# Fitting a helical minibinder to a bacterial DUF72 protein

The target was a bacterial DUF72 domain-containing protein: MFIFFYLRSSAFIGGFNNHMAHIYIGTSGWNYDSWRDDFYRGIPRKNWLRFCAGRFTGIEVNATFYRLQSKETFRRWRDETPANFRFAIKGNRFLTHNKKLADPLPAIRLERDRAKGLGGKLAAVVWQLPQPFRKNMDRLHIFARALKSWPQARHAIEFRHDSWFDDEVAACLRAHRLAVCQSDASDWPLWDAVTTDMVYVRLHGHDVTYASFYSDKELARWARRVRRWIREGRDVHVYFDNDAFGAAPLNALQLIRLVNEKSVKPQVNADNFAGSENWTAEHSDAGPSASEGERQGRREHKRR

The starting binder was an 80-residue minibinder: SREELEKLVEFLEKQIEMLEFQKKALQRALAALNSDDDSSGGRDDRRRRKRRLRELIEEIDEILDFIQFMAFMIALALDR

Folding the sequences together gives this model.
């Protein structure tokens, strides 16, 4: 609760968008039986979304990948969550996997019209390309232009083949204000490009895709990246897709804690504990560890 | 009828969801075999299991492509 409160307060203060950015951290999906005993602990399934919305600052809907949800279903999700909660949705696999982005406009319009049920709670759409889908600039240009028909959301593309990782693709994405989805997994390479004022991150499990836990050190590295992007004025989305064995919700909560540990705290506490700010200095900070930053950098470059 | 087509789309989308979850489980199993390059004695057995997993994933993808095309095209036509 308190971590969620701090994040929401920071986002609300930045209403003019020049110096404050929004942070959305949560899971990809929520309807997992494997989370029943440890995360949900007896909460009825019909209340699971509401439970997640009380703990996360956003969620990526992944049911939309395989099902064209009704507008009424989107309205229900909107109505079940707090006013400040935001959704990302995963674009349907028809356009990305079946059509490989060919003739995109009819599918985009249909998905847009259904997603109108989320109203102002729709923040982003991620379009995940299949791993065998190699660079095709004609398809990318047509797709990018067609996405102009859906300005109500920001759009990110998850590439899983490294043939896309070049300056030509990045320039196209920048020109259309499309984000690269930074996708961490064991089975495909990560592209850490930042092309717009939104960063979209999907964390699938670093060591075993869809399953392995992120360690505290790995999450600390991601937390530092998140804080940097926020300081640069970018909105940030982070969704955990390592849903097996209950890793995703636990990793999401830990990342929220880590991001808040280094963020500016509400002044209420500072007013009550003027000497407490010296408390962090009195904890004998040994200074920033240069070795940790260096190791993280090397690891990320290897994945390129 | 329209109602019958809507029920068919719903059925096909449920099959898509189930197949995608099965595919995800196979992908997890394959990822685990790739991360375990050691050793314990059945290198040919591991190679055979990886090949079988890839074959199953490909079979699922073929089915998904077929039923996904049907489900989405019907849904698109119904929204006109």
């Amino acid at each position: 609760m308190f971590i969620f409160f701090y994040l929401r307060s920071s986002a609300f203060i930045g209403g003019f968008n020049n110096h404050m950015a929004h942070i959305y951290i949560g899971t990809s999906g929520w309807n997992y039986d494997s989370w029943r005993d440890d995360f949900y602990r007896g909460i009825p399934r019909k209340n699971w979304l509401r439970f997640c919305a009380g703990r996360f600052t956003g969620i990526e809907v992944n049911a939309t990948f395989y099902r064209l949800q009704s507008k009424e279903t989107f309205r229900r999700w909107r109505d079940e969550t707090p006013a400040n909660f935001r959704f990302a949705i995963k674009g349907n696999r028809f356009l990305t996997h079946n059509k490989k982005l060919a003739d995109p406009l009819p599918a985009i319009r249909l998905e847009r019209d259904r997603a109108k049920g989320l109203g102002g709670k729709l923040a982003a759409v991620v379009w995940q390309l299949p791993q065998p889908f190699r660079k095709n600039m004609d398809r990318l240009h047509i797709f990018a232009r067609a996405l102009k028909s859906w300005p109500q959301a920001r759009h990110a593309i998850e590439f899983r083949h490294d043939s896309w990782f070049d300056d030509e693709v990045a320039a196209c994405l920048r020109a259309h204000r499309l984000a690269v989805c930074q996708s961490d997994a064991s089975d495909w390479p990560l592209w850490d490009a930042v092309t717009t004022d939104m960063v979209y991150v999907r964390l699938h499990g670093h060591d075993v895709t869809y399953a392995s836990f992120y360690s505290d050190k790995e999450l600390a590295r991601w937390a530092r990246r998140v804080r940097r992007w926020i300081r640069e004025g970018r909105d940030v989305h982070v969704y955990f897709d390592n849903d097996a064995f209950g890793a995703a919700p636990l990793n999401a909560l830990q990342l929220i804690r880590l991001v808040n540990e280094k963020s500016v705290k509400p002044q209420v506490n500072a007013d009550n504990f003027a000497g407490s700010e010296n408390w962090t200095a009195e904890h004998s900070d040994a200074g920033p560890s240069a070795s940790e930053g260096e190791r993280q950098g090397r690891r990320e470059h290897k994945r390129r | 009828s329209r109602e019958e087509l809507e029920k068919l789309v719903e059925f096909l989308e449920k099959q898509i969801e189930m197949l995608e979850f099965q595919k995800k489980a196979l992908q997890r199993a394959l990822a685990a075999l790739n991360s375990d390059d050691d050793s314990s004695g059945g290198r040919d057995d591991r190679r055979r299991r990886k090949r079988r997993l890839r074959e199953l994933i490909e079979e699922i993808d073929e089915i998904l492509d077929f039923i996904q095309f049907m489900a989405f095209m019907i849904a698109l036509a119904l929204d006109r």

In the starting model, binder helix 1 ran past the target's F65, Y66 and R67 toward a loop region containing V208, Y210, D241 and D243. Helix 2 lay across the target's R93, F94 and N98 and reached P106, A107 and L110. All structures and binding outcomes here were computed, and none was measured.

## The two helices and their footprint

In design 1, A29E rendered the binder more potent in the prediction. Neither alanine nor glutamate at this helix 1 position made a lasting contact with the target, so the contacts did not explain the gain. The variant became the current lead.

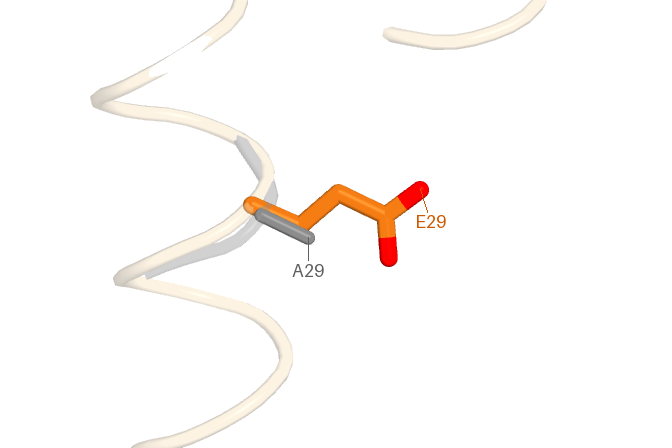
A29E, with no target residue near enough to draw; close-ups show old side chains in gray, new ones in orange and target residues in blue. Only one of the repeated predictions is pictured each time, with dashes for its possible hydrogen bonds; the discussion ignores those that don't recur across predictions.

Design 2 combined E13L, K24S and A75D, and the modeled complex suggested much looser binding than for the current lead. On helix 1, leucine 13 touched the target's Y66 and R67 but lacked the glutamate's hydrogen bond to the backbone of target L68. Short, neutral serine 24 gave up the lysine's contact with target Y210 and its salt bridges to D241 and D243. On helix 2, aspartate 75 paired with target R67 and bonded to the L68 backbone, but the binder shifted and lost contacts with F65 and Y66. The new salt bridge apparently did not make up for these losses.

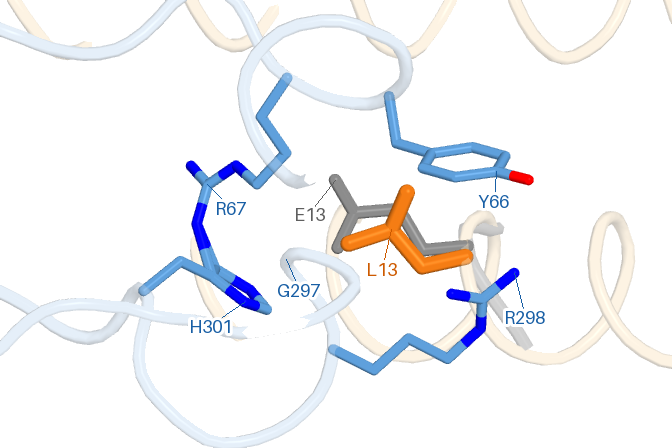
E13L, with the old binder laid onto the new pose, beside target Y66, R67, G297, R298 and H301.

When E17D, F69S and F72H were introduced in design 3, predicted binding declined sharply. The shorter acid at binder position 17 kept its salt bridge to target R67 but lost Y66. On helix 2, serine 69 gained a hydrogen bond to target N98. Binder F72 had nestled among the target's L68, N92, F94, A107 and L110, whereas histidine no longer reached N92 or L110. A smaller, more polar ring plausibly suited this largely nonpolar pocket less well, although the pose also shifted and no change was isolated.

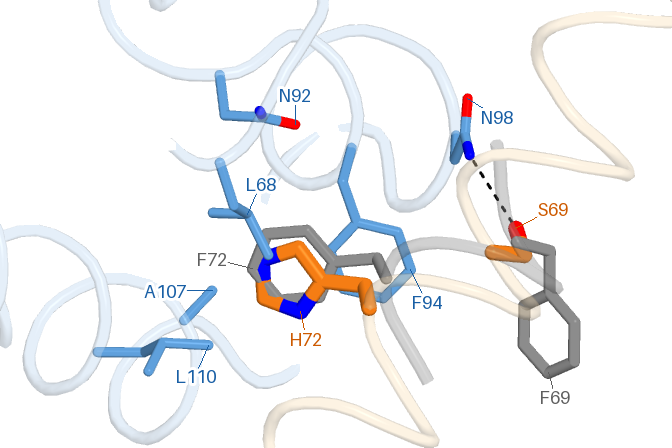
F72H and F69S with target L68, N92, F94, N98, A107 and L110.

Design 4 evaluated Q27L, and its predicted effect on binding was neutral. Glutamine and leucine at this helix 1 position both rested against target Y210, suggesting that the contact did not depend on the amide. The current lead stayed.

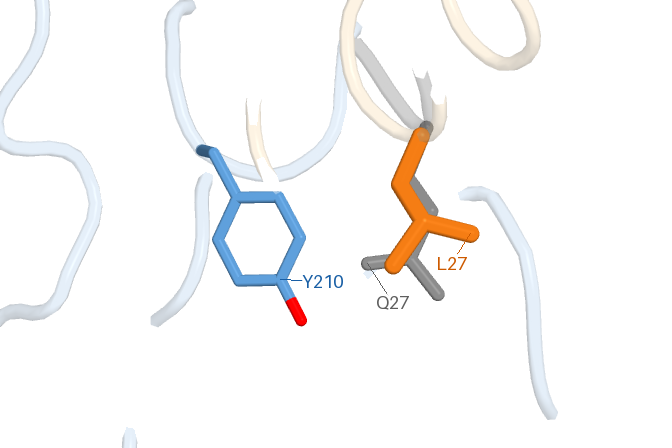
Q27L beside target Y210.

In design 5, E13D, F72L and D79E rendered the binder far less potent in the model. Aspartate 13 still touched target R67 but lost the bond to the L68 backbone. Leucine 72 retained only target F94 from the pocket that phenylalanine had filled. Glutamate 79, in the loop after helix 2, merely grazed target L110 and R114, where aspartate had formed a salt bridge with the arginine. The underfilled pocket was a plausible cause, since leucine is hydrophobic but lacks the breadth of an aromatic ring.

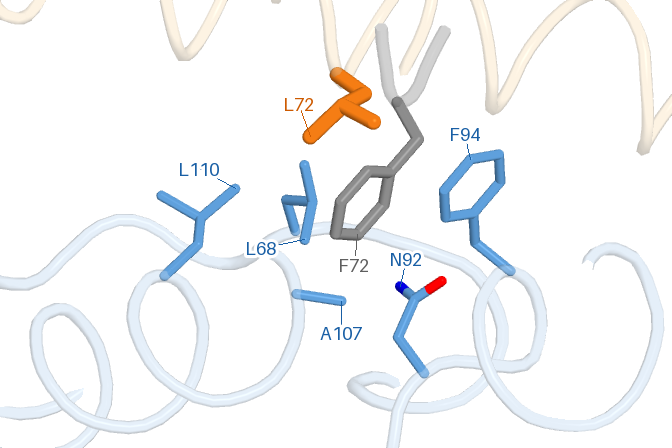
F72L among target L68, N92, F94, A107 and L110.

## Helix 1 and the target loops

For design 6, carrying E20D, K24M and A31Y, the modeled complex suggested much looser binding. Binder E20 had touched target F65 and paired with R93, but aspartate paired with R67 instead. Methionine 24 had no charge to offer the target's D241 and D243, and bulky tyrosine 31 found no stable partner where alanine had met target V208. The binder adopted a different pose altogether, so these losses could have been either causes or consequences of the move.

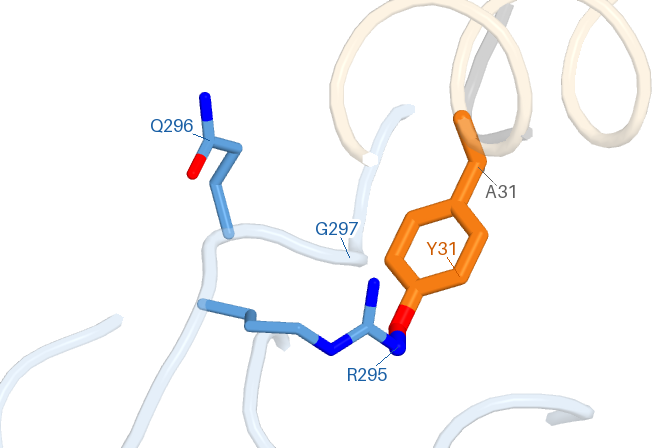
A31Y, with the old binder laid onto the new pose, near target R295, Q296 and G297.

When K14E, A32P and M73K entered design 7, predicted binding fell steeply. All three binder positions had been peripheral, brushing the target's R67, V208 and F94, respectively, and only the contact at 32 disappeared. Elsewhere, binder A31 lost V208, E20 lost F65, and E17 lost its hydrogen bond to Y66. Proline lacks the backbone hydrogen that a helix needs and may have distorted helix 1, while lysine 73 put a charge beside a nonpolar ring. Neither explanation was tested separately.

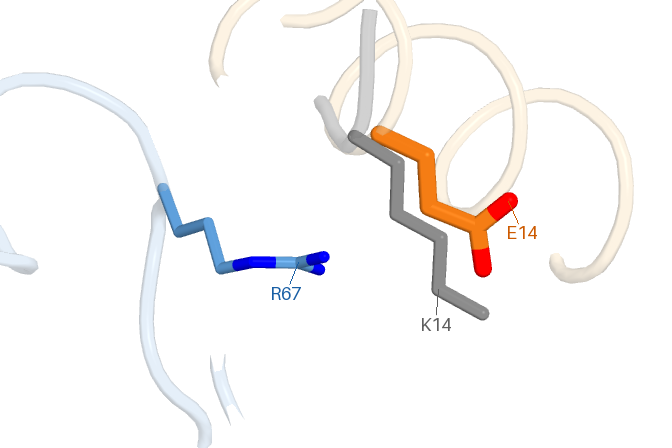
K14E beside target R67.

Design 8 tested K24R, A31S and F69E, and the prediction was favorable. Arginine 24 preserved the lysine's contacts with target Y210, D241 and D243 and added a hydrogen bond to the D241 backbone. Serine 31 stayed against target V208 and formed hydrogen bonds with S186, D187 and T209, its small hydroxyl group fitting well among these polar loops. Glutamate 69 remained as marginal as phenylalanine had been. The richer bonding along helix 1 probably accounted for the gain, and all three changes passed into the current lead.

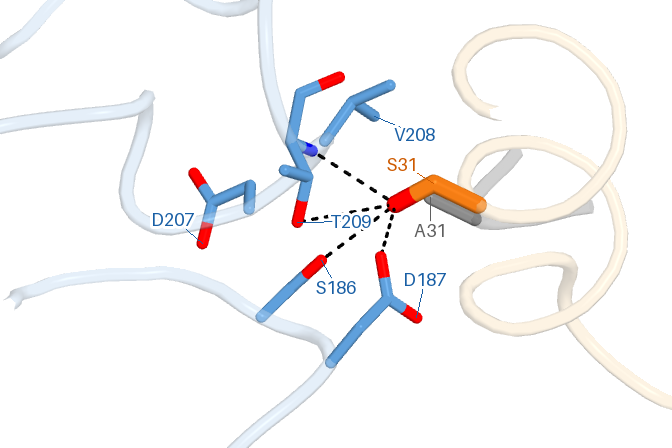
A31S among target S186, D187, D207, V208 and T209.

In design 9, E13D alone left the binder's predicted potency about the same. The shorter acid again kept target R67 and lost the L68 backbone bond, while binder E20 switched its salt bridge from R93 to R67. That backbone bond therefore seemed dispensable here, which pointed toward F72L or D79E as the likelier trouble in design 5. The change was not kept.

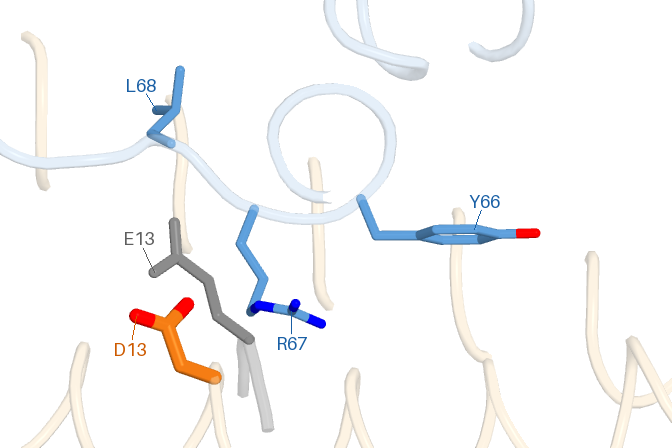
E13D with target Y66, R67 and L68.

## Helix 2 and the surface around R93 and F94

Design 10 brought together R28H, L64M and F72R, and modeling suggested far looser binding. The binder could not be placed reliably, so only the old contacts were informative. Binder R28 had lain along the target's Y210, A211 and A244, L64 against R93, and F72 in its pocket. Burying a charged arginine in that pocket would probably be costly, though the shorter histidine at 28 could also have contributed.

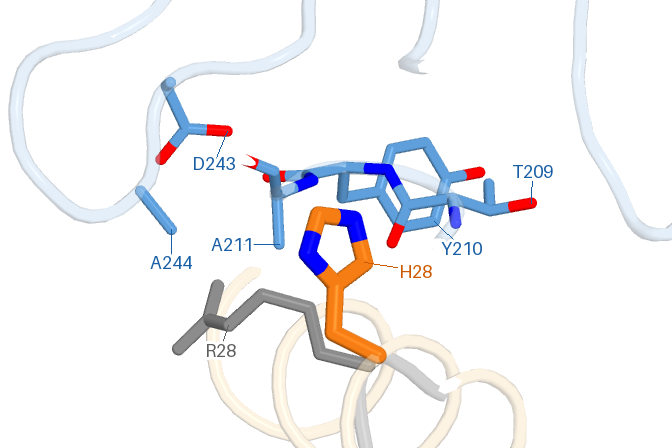
R28H, with the variant laid onto the earlier pose, beside target T209, Y210, A211, D243 and A244.

When I16V, L64M and Q68T were introduced in design 11, predicted binding improved. Valine 16 kept the isoleucine's contact with target Y66. Methionine 64 still leaned on target R93 and now bonded to it through the binder's backbone. Threonine 68 retained the glutamine's contacts with target R93 and F94, added a hydrogen bond to R93, and reached N98. Binder E20 lost its salt bridge to R93, while R28 gained one to D243. A closer fit around R93 may have explained the improvement, and L64M alone now seemed an unlikely cause of the decline in design 10. This variant became the current lead.

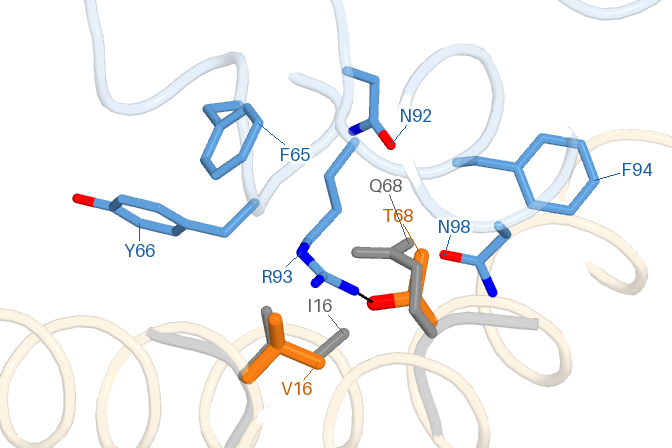
Q68T and I16V with target F65, Y66, N92, R93, F94 and N98.

Design 12 examined Q27I, F72W and D79M, and the computed effect on binding was neutral. Isoleucine 27 touched target T209 as well as Y210. Tryptophan 72 kept all the pocket contacts, reached target E111 and hydrogen-bonded to N92. Methionine 79 stayed on target L110 and removed a negative charge near D113. Against these gains, binder T68 and M73 lost contact with R93 and F94, respectively, and R28 lost its salt bridge. The pocket evidently accepted a larger ring, but the combination brought no net benefit and was not kept.

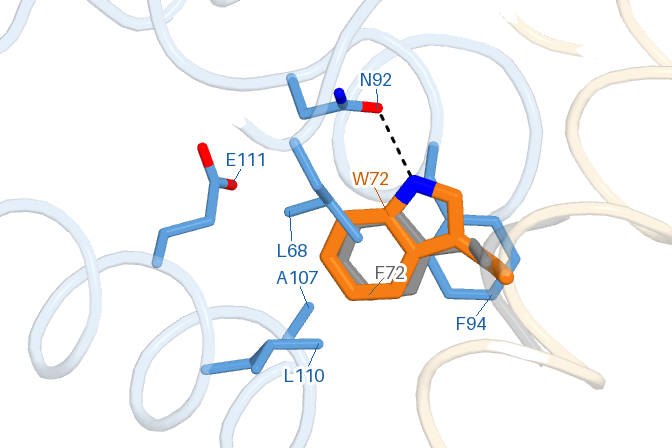
F72W among target L68, N92, F94, A107, L110 and E111.

In design 13, D65N made the binder neither more nor less potent in the prediction. On helix 2, the salt bridge to target R93 became a hydrogen bond, and the contacts with N98 persisted. A neutral polar group apparently served as well as the acid, and the current lead was unchanged.

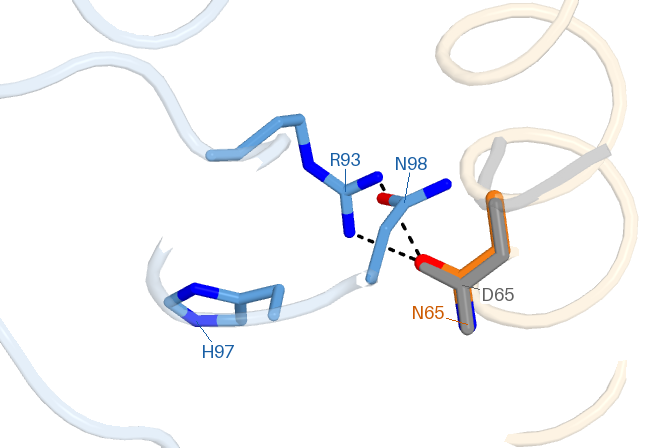
D65N with target R93, H97 and N98.

For design 14, the modeled complex suggested that E69Q did not change binding. Glutamate had touched target F94, while glutamine only skimmed F94 and N98. Charge seemed to matter little at this marginal helix 2 position, and the change was not kept.

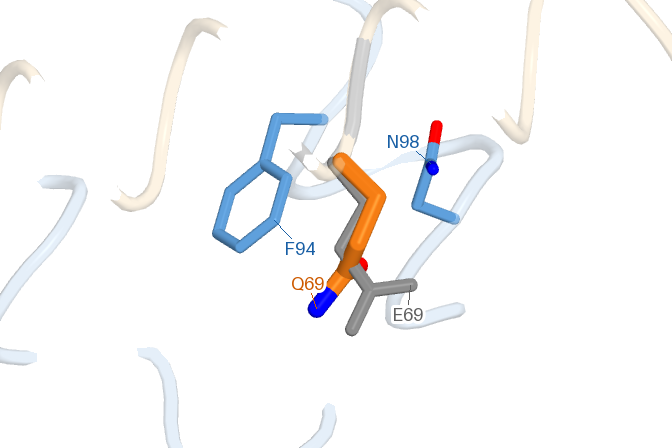
E69Q beside target F94 and N98.

## The complete interface

The best overall was design 11, which carried I16V, K24R, A29E, A31S, L64M, Q68T and F69E. Its interface was modeled with confidence, and it was predicted to bind far better than the starting binder.

Its sequence was: SREELEKLVEFLEKQVEMLEFQKRALQRELSALNSDDDSSGGRDDRRRRKRRLRELIEEIDEIMDFITEMAFMIALALDR

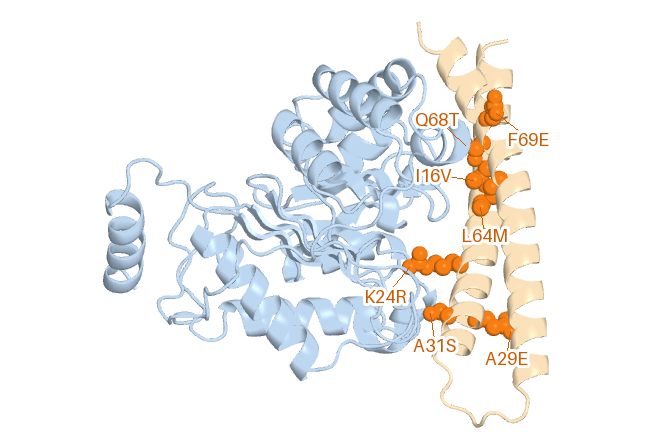
The whole final complex, with the target pale blue, the binder pale orange and side chains that differ from the start as orange spheres.

On helix 1, the predictions favored a long, positive side chain at 24 facing the target's D241 and D243, and a small hydroxyl-bearing residue at 31 among S186, D187 and T209. The best design also held the target's F65, Y66 and R67 with V16, E17 and E20, and laid R28 along Y210. On helix 2, the predictions favored an aromatic ring at 72, phenylalanine or tryptophan, in the pocket by target F94 and L110, with methionine 64, a polar residue at 65 and threonine 68 around target R93. Binder positions 13, 27 and 69 tolerated some variation.

The predictions disfavored designs with a neutral residue at 24, a smaller or charged residue at 72, tyrosine at 31, proline at 32, or shortened acids at 17 or 20. Each of these appeared only alongside other changes, so the individual warnings remained inferences.